Designing a helical minibinder against FliJ

The site on the flagellar protein FliJ posed a problem of mixed chemistry. Its largely helical surface set aromatic side chains (phenylalanines and a tyrosine) among lysines, aspartates and an arginine. A binder had to cover the nonpolar groups without stranding the neighbouring charges.

Target sequence: MPKPFSLQPLLHLAQQKNDAALKNLGKLNKQQQSAQDKLAMLQQFRRDYQEKFQDAARGGMAPIDLRNFQDFIYRLDQAIEQQQRVIEHATDSVNSGRVELKDARRKMQSFDTLAQRHIEAEKKREAKAEQKMQDEYSGRFAAQKTAEKNDDESEPHIRSES

Starting binder, 66 residues: DSEKEIKDLKSMAERAIYFFSRYLKSQPENGSDGEKRRIKKAFLRTLKAAKVVLEVLVDSEEKKRR

The predicted pose of the binder on its target:
């Protein structure tokens, strides 16, 4: 009759925390990748706009058009700098999520080790109890033979029930 | 003043779209089909760029209010 693993609820809780940390890390990785993709797009726009500006300037530009282009390039550079800060924050969040996952895995592995030790201890207890039962059965059989030699019990076919 | 900055960003985006619309319309019509596709793609990327710049900078200005 094996005893239940008394720490099973804590193992389940540790597994739930590990699953939550893994799911959260996946979300943070996706957010970081999306932010990096946006930066790459802004940088490609910056290159494309510089080339198009140079082409337009060779063809002659009104002073107002030149000013408007320079203003847009300035704002594009501001957006690039801001997006770099967004990526730094997202990277810090990913790093924190990795630490949380690592800690959750350590706890889960600790409870897995305890669960394995419990299983092994219950197997030893069951094996010892089974051997003790076999030893008592053999001794009881020998004692019953001695009682049958000495006198005839009134019991025709019956033993104490099990 | 964050409201003035957001208004200036919107005006910048409108001017960039107008400028590149004029620039793309001034390209020769006699270009190859490949060149026409590249010009159309460049215009669509200009619209996307202006939208993304607005999103990034407006979000940044709104965070300063908080």

The binder laid two helices against this surface, and each trial was compared with the parent sequence, the best design up to that point. All structures and effects described here came from a predictive model and may not reflect real binding.

Trial 1. Under Arg15→Ala, the predicted interface became much weaker. In the binder's first helix, Arg15 had packed against and hydrogen-bonded to the target's Asn68, and formed a salt bridge with its Asp71. Alanine had neither the reach nor the charge for this, which probably explained why the variant could not be placed reliably.

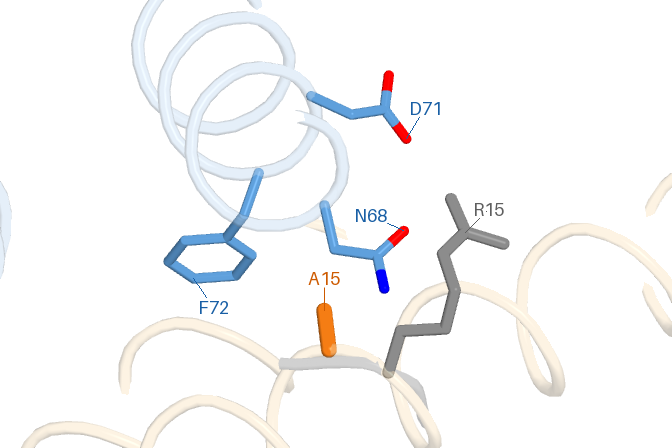
Arg15→Ala, overlaid on the earlier pose near Asn68, Asp71 and Phe72, with the old side chain gray, the new one orange and target residues blue. These views use one predicted model apiece and draw its polar contacts as dashes; the description keeps to bonds found in a majority of the models.

Trial 2. With Met12→His, binding was expected to fall far below that of the parent sequence. Met12, in the first helix, had rested on the target's Phe72 and Arg75, whereas the variant had no dependable pose. A flexible, nonpolar chain presumably suited that surface better than a rigid, polar ring.

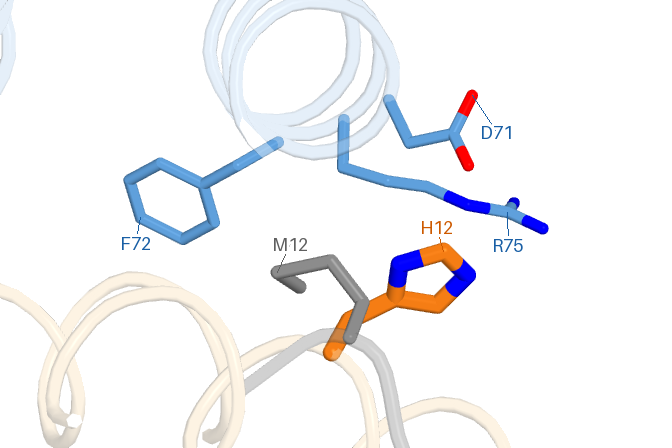
Met12→His beside the target's Asp71, Phe72 and Arg75.

Trial 3. The Met12→Gln/Arg15→Gln/Phe20→His/Arg45→Trp variant was predicted to be less able to bind. It altered both positions just tested, the binder's Phe20 on the target's Tyr49 and Phe69, and the binder's Arg45, which had paired with the target's Asp48. Its pose was uncertain, and the loss could not be divided among the mutations.

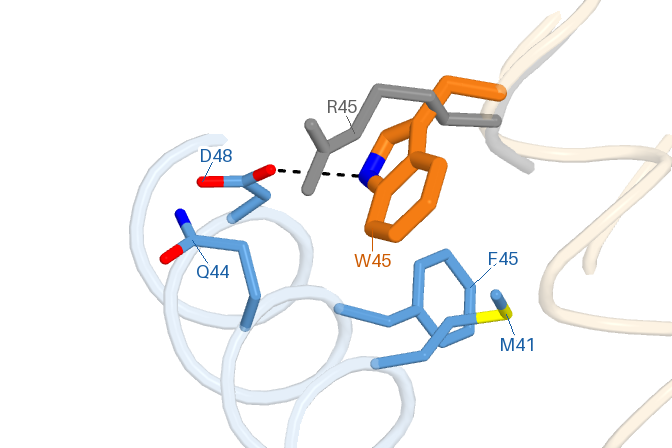
Arg45→Trp beside the target's Met41, Gln44, Phe45 and Asp48.

Trial 4. Computed against the parent sequence, Asp8→Glu/Arg22→Gln/Tyr23→Ala/Val53→Ile was strongly negative for binding. The binder's Asp8 and Tyr23 had contributed little contact, but its Arg22 had paired with the target's Asp65, and its Val53 had sat against Arg75, Leu76 and Ala79. Crowding by isoleucine was one possible cause, although no trustworthy pose emerged to show it.

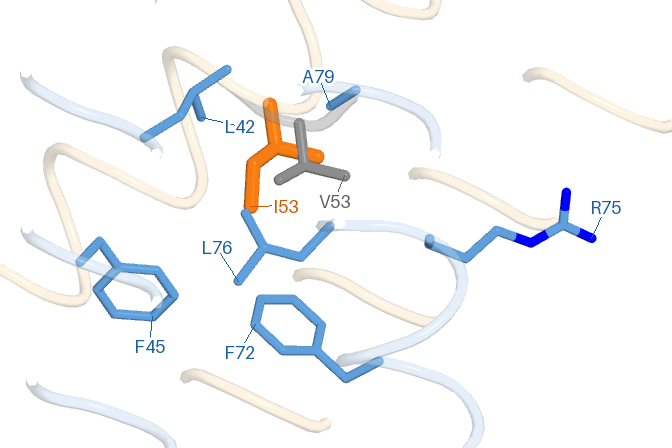
Val53→Ile among target residues including Arg75, Leu76 and Ala79.

Trial 5. The prediction for Ala42→Asp was that binding went up. In the binder's second helix, Ala42 had only grazed the target's Lys52, while aspartate packed against it. A carboxylate near a lysine plausibly added electrostatic attraction. Asp42 entered the parent sequence.

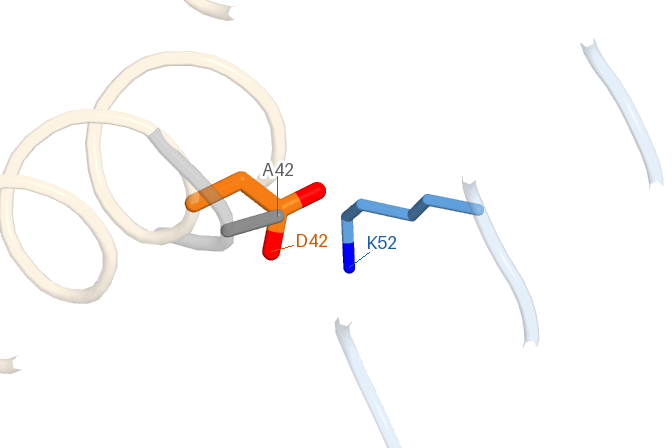
Ala42→Asp beside the target's Lys52.

Trial 6. Under Ala49→Arg/Val52→Thr/Glu55→Ile/Val56→Asn, the modelled interface weakened greatly, leaving no credible pose. On the second helix, Ala49 had met the target's Phe45, Val52 its Lys38 and Leu42, and Val56 its Ala79 and Gln82; Glu55 had been peripheral. Putting larger or more polar groups at three small nonpolar contacts probably spoiled the packing.

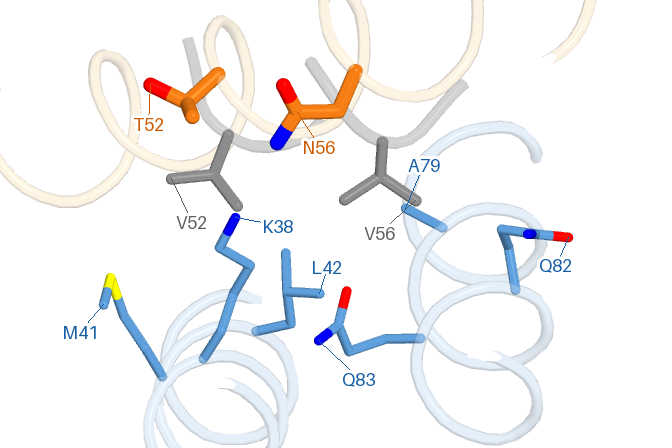
Val56→Asn and Val52→Thr, overlaid on the earlier pose near the target's Lys38, Leu42, Ala79 and Gln82.

Trial 7. With Phe19→Met/Arg22→Gln/Lys48→Phe/Ser60→Tyr, binding was expected to stay about level. Binder position 19 traded the target's Tyr49, Met61 and Asp65 for Asn68 and Phe69. Gln22 lost the salt bridge to Asp65, Phe48 kept Met41 but lost Phe45, and Tyr60 stayed on Gln82. The binder's Ala50 gained contact with Phe72. Gains and losses may have cancelled, and the parent sequence was retained.

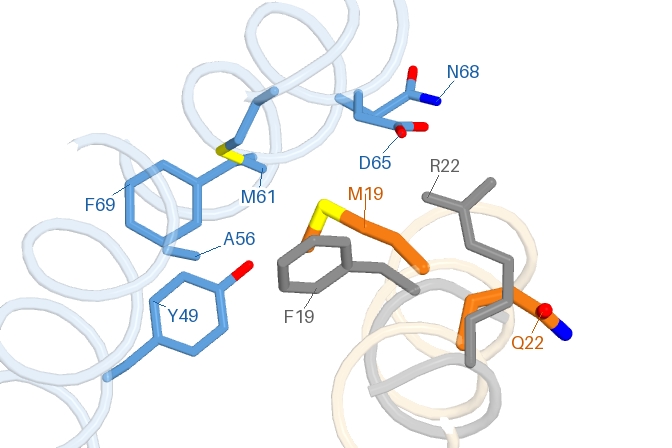
Phe19→Met and Arg22→Gln near the target's Tyr49, Met61, Asp65, Asn68 and Phe69.

Trial 8. The Phe20→Leu/Glu55→Ile/Val56→Phe/Leu57→Met variant was predicted to be far less able to bind. The binder's Phe20 had touched the target's Tyr49 and Lys52, while its Val56 and Leu57 had flanked the target's Ala79. A phenyl ring may have been too bulky at position 56, but with four mutations and an unresolved pose, this remained conjecture.

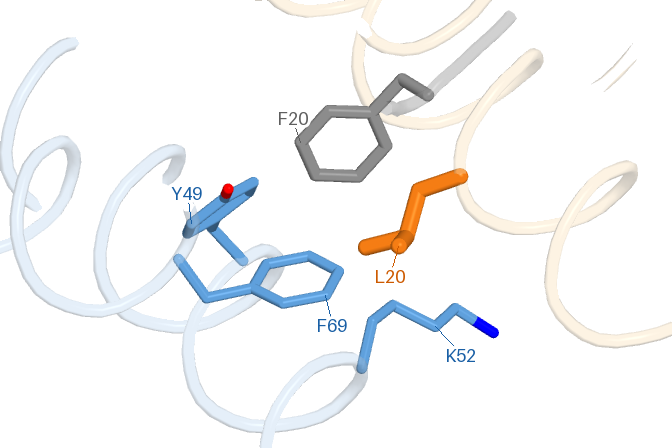
Phe20→Leu near the target's Tyr49, Lys52 and Phe69.

Trial 9. Computed against the parent sequence, Gly31→Ala was essentially flat for binding. Neither residue in this binder loop made lasting contact with the target, so the added methyl group had no partner. Glycine was kept.

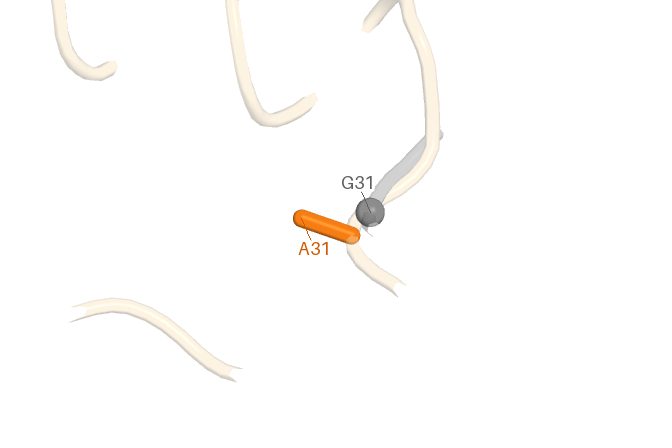
Gly31→Ala, with the old binder overlaid on the new pose and no target residue near enough to draw.

Trial 10. The prediction for Leu9→Ile/Asp33→Gly/Ala49→Ser/Ser60→Leu was that binding rose sharply. The binder's Ile9 stayed on the target's Arg75, Ser49 stayed on Phe45, and position 33 remained out of contact. Leu60 added Gln78 to the existing Gln82 contact, perhaps by covering the nonpolar parts of both glutamines, though no mutation could be credited alone. All four were carried forward. The binder also appeared to settle differently, with its Val56 now on the target's Leu42 and its Leu57 on Phe72.

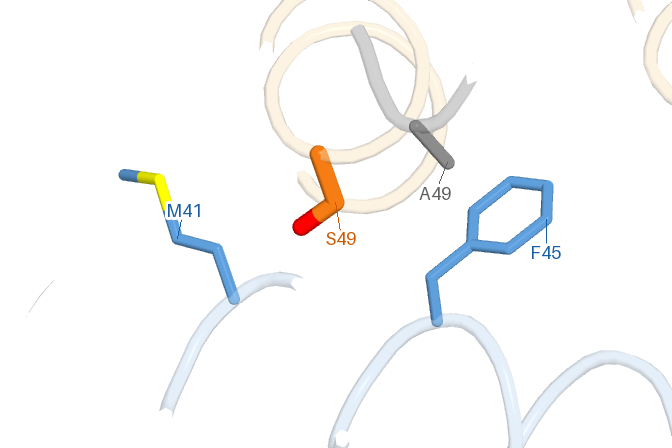
Ala49→Ser beside the target's Met41 and Phe45.

Trial 11. Under Phe20→Trp, the predicted interface became much weaker. The binder's Phe20 was by then surrounded by the target's Phe45, Asp48, Tyr49 and Lys52. The variant found no convincing pose, suggesting that this space could not accommodate the larger indole.

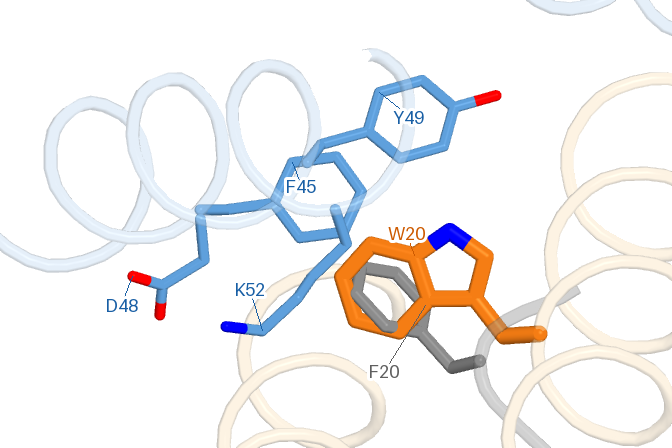
Phe20→Trp among the target's Phe45, Asp48, Tyr49 and Lys52.

Trial 12. With Ala13→Glu/Phe19→Tyr/Leu60→Phe, binding was expected to drop steeply, and the pose became unreliable. The binder's Ala13 had lain against the target's Phe72, its Phe19 against Tyr49, Lys52, Phe53 and Ala56, and its Leu60 against Gln78 and Gln82. Pressing a carboxylate onto Phe72 was a plausible liability, but it was not tested separately.

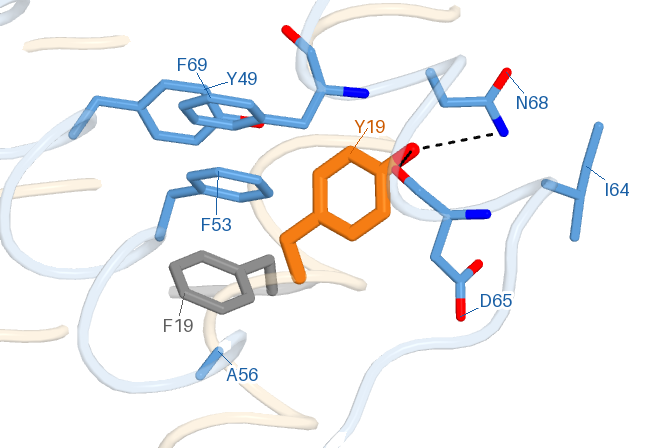
Phe19→Tyr near target residues including Tyr49, Phe53 and Ala56.

Trial 13. The Tyr18→Asp/Phe20→Leu/Val56→Ile variant was predicted to be better able to bind. Asp18, like the tyrosine, made no persistent contact. Leu20 kept the target's Phe45, Tyr49 and Lys52 but released Asp48, while Ile56 extended from Leu42 to Lys38 and Met41. Elsewhere, the binder's Arg15 regained its hydrogen bond to Asn68, Phe19 reached Met61 and Tyr23 reached Ala56, although some other packing was lost. Leu20 had also appeared in the unfavorable trial 8, so its value apparently depended on context. All three mutations joined the parent sequence.

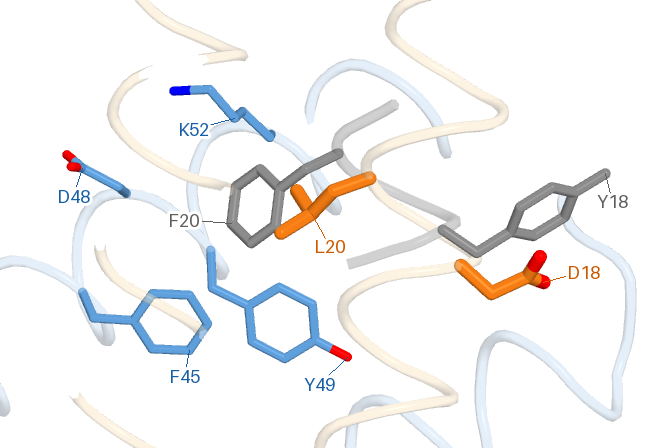
Phe20→Leu and Tyr18→Asp, with the target's Phe45, Asp48, Tyr49 and Lys52.

Trial 14. Computed against the parent sequence, Leu20→Met/Arg22→Lys/Phe43→Asn/Glu61→Gly was negative for binding. Met20 lost the target's Phe45, and Asn43 scarcely reached Lys52, on which Phe43 had packed. Lys22 and Gly61 gave up salt bridges to Asp65 and Arg75, respectively. The binder's Thr46 also lost its packing on Phe45 and its hydrogen bond to Lys52. These losses probably accumulated.

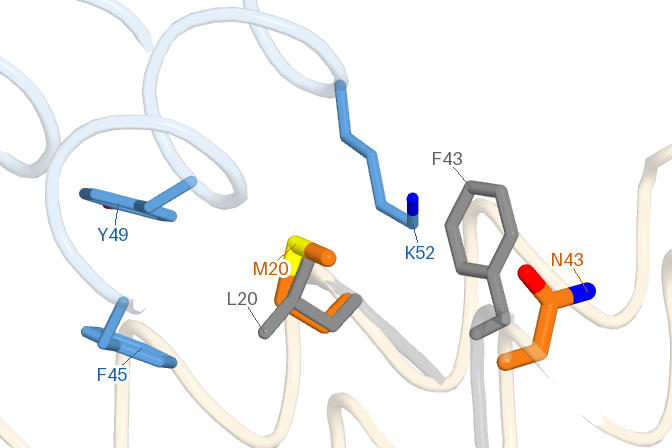
Leu20→Met and Phe43→Asn near the target's Phe45, Tyr49 and Lys52.

Trial 15. The prediction for Glu5→Met/Ile9→Gln/Leu57→Lys was that binding fell sharply, with no secure pose. The binder's Glu5 was no longer in regular contact, but its Ile9 had packed on the target's Arg75 and its Leu57 on Phe72. Replacing both nonpolar contacts with polar groups, one of them charged, probably carried a desolvation cost.

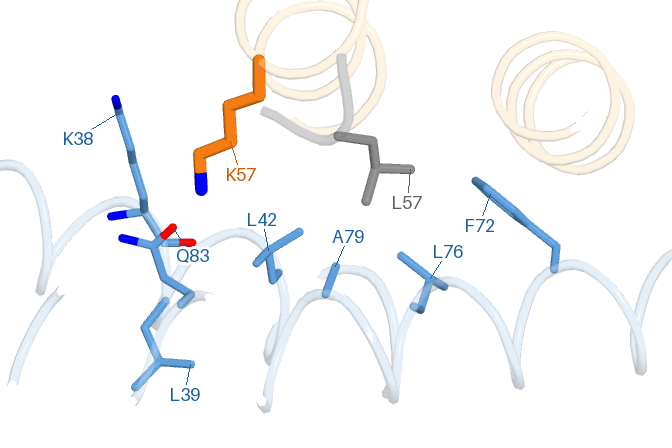
Leu57→Lys, overlaid on the earlier pose near the target's Leu42, Phe72 and Leu76.

Trial 16. Under Asp8→Ala/Phe19→Trp/Thr46→Met, the modelled interface became neither appreciably stronger nor weaker. Binder position 8 stayed out of contact. Trp19 added the target's Tyr49, Lys52 and Asp65 to its partners, and Met46 added Asp48 and Tyr49. However, Met46 could not keep threonine's hydrogen bond to Lys52, and the binder's Leu20 lost Tyr49. Wider contact brought no evident gain, and these mutations were not kept.

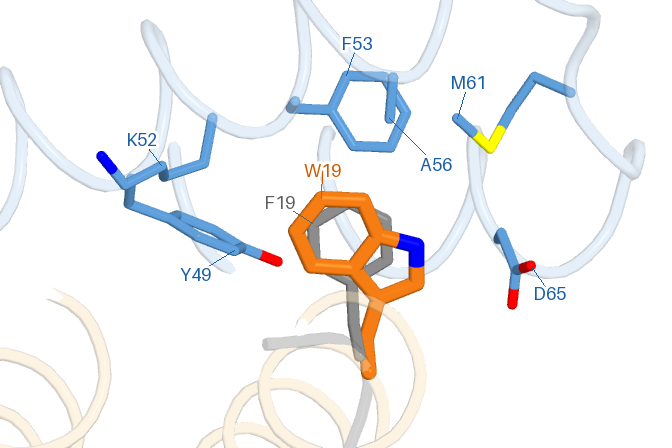
Phe19→Trp among the target's Tyr49, Lys52, Phe53, Ala56, Met61 and Asp65.

The best design came from trial 13 and carried Leu9→Ile/Tyr18→Asp/Phe20→Leu/Asp33→Gly/Ala42→Asp/Ala49→Ser/Val56→Ile/Ser60→Leu. It had a confidently modelled interface and was predicted to bind far better than the starting design.

Final sequence: DSEKEIKDIKSMAERAIDFLSRYLKSQPENGSGGEKRRIKKDFLRTLKSAKVVLEILVDLEEKKRR

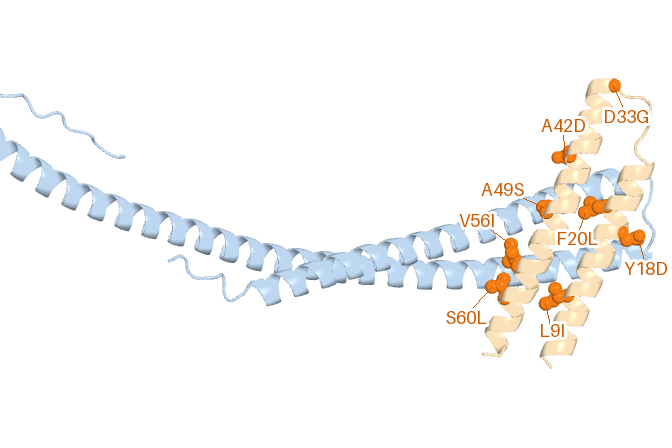
The final complex, with the target pale blue, the binder pale orange and side chains differing from the start shown as orange spheres.

Overall, the predictions favored a nonpolar core of moderate bulk. The binder's Met12, Ala13, Ala16 and Leu57 covered the target's Phe72, and its Leu20, Ala50 and Val53 covered Phe45. The binder's Phe19 lay on Phe53 and Met61, while the aliphatic Ile9, Ile56 and Leu60 extended the packing to Arg75, Leu42 and Gln82, respectively.

Around this core, the predictions favored complementary polar groups. The target's Lys52 received a salt bridge from Asp42, a hydrogen bond from Thr46 and packing from Phe43. The binder's Arg15 hydrogen-bonded to Asn68, and its Arg22, Arg45 and Glu61 paired with Asp65, Asp48 and Arg75, respectively. The clearest binder changes to avoid were alanine at 15, histidine at 12 and tryptophan at 20, each tested alone. Combined mutations also cautioned, less firmly, against placing charges on the target's aromatic rings or stripping several polar contacts at once.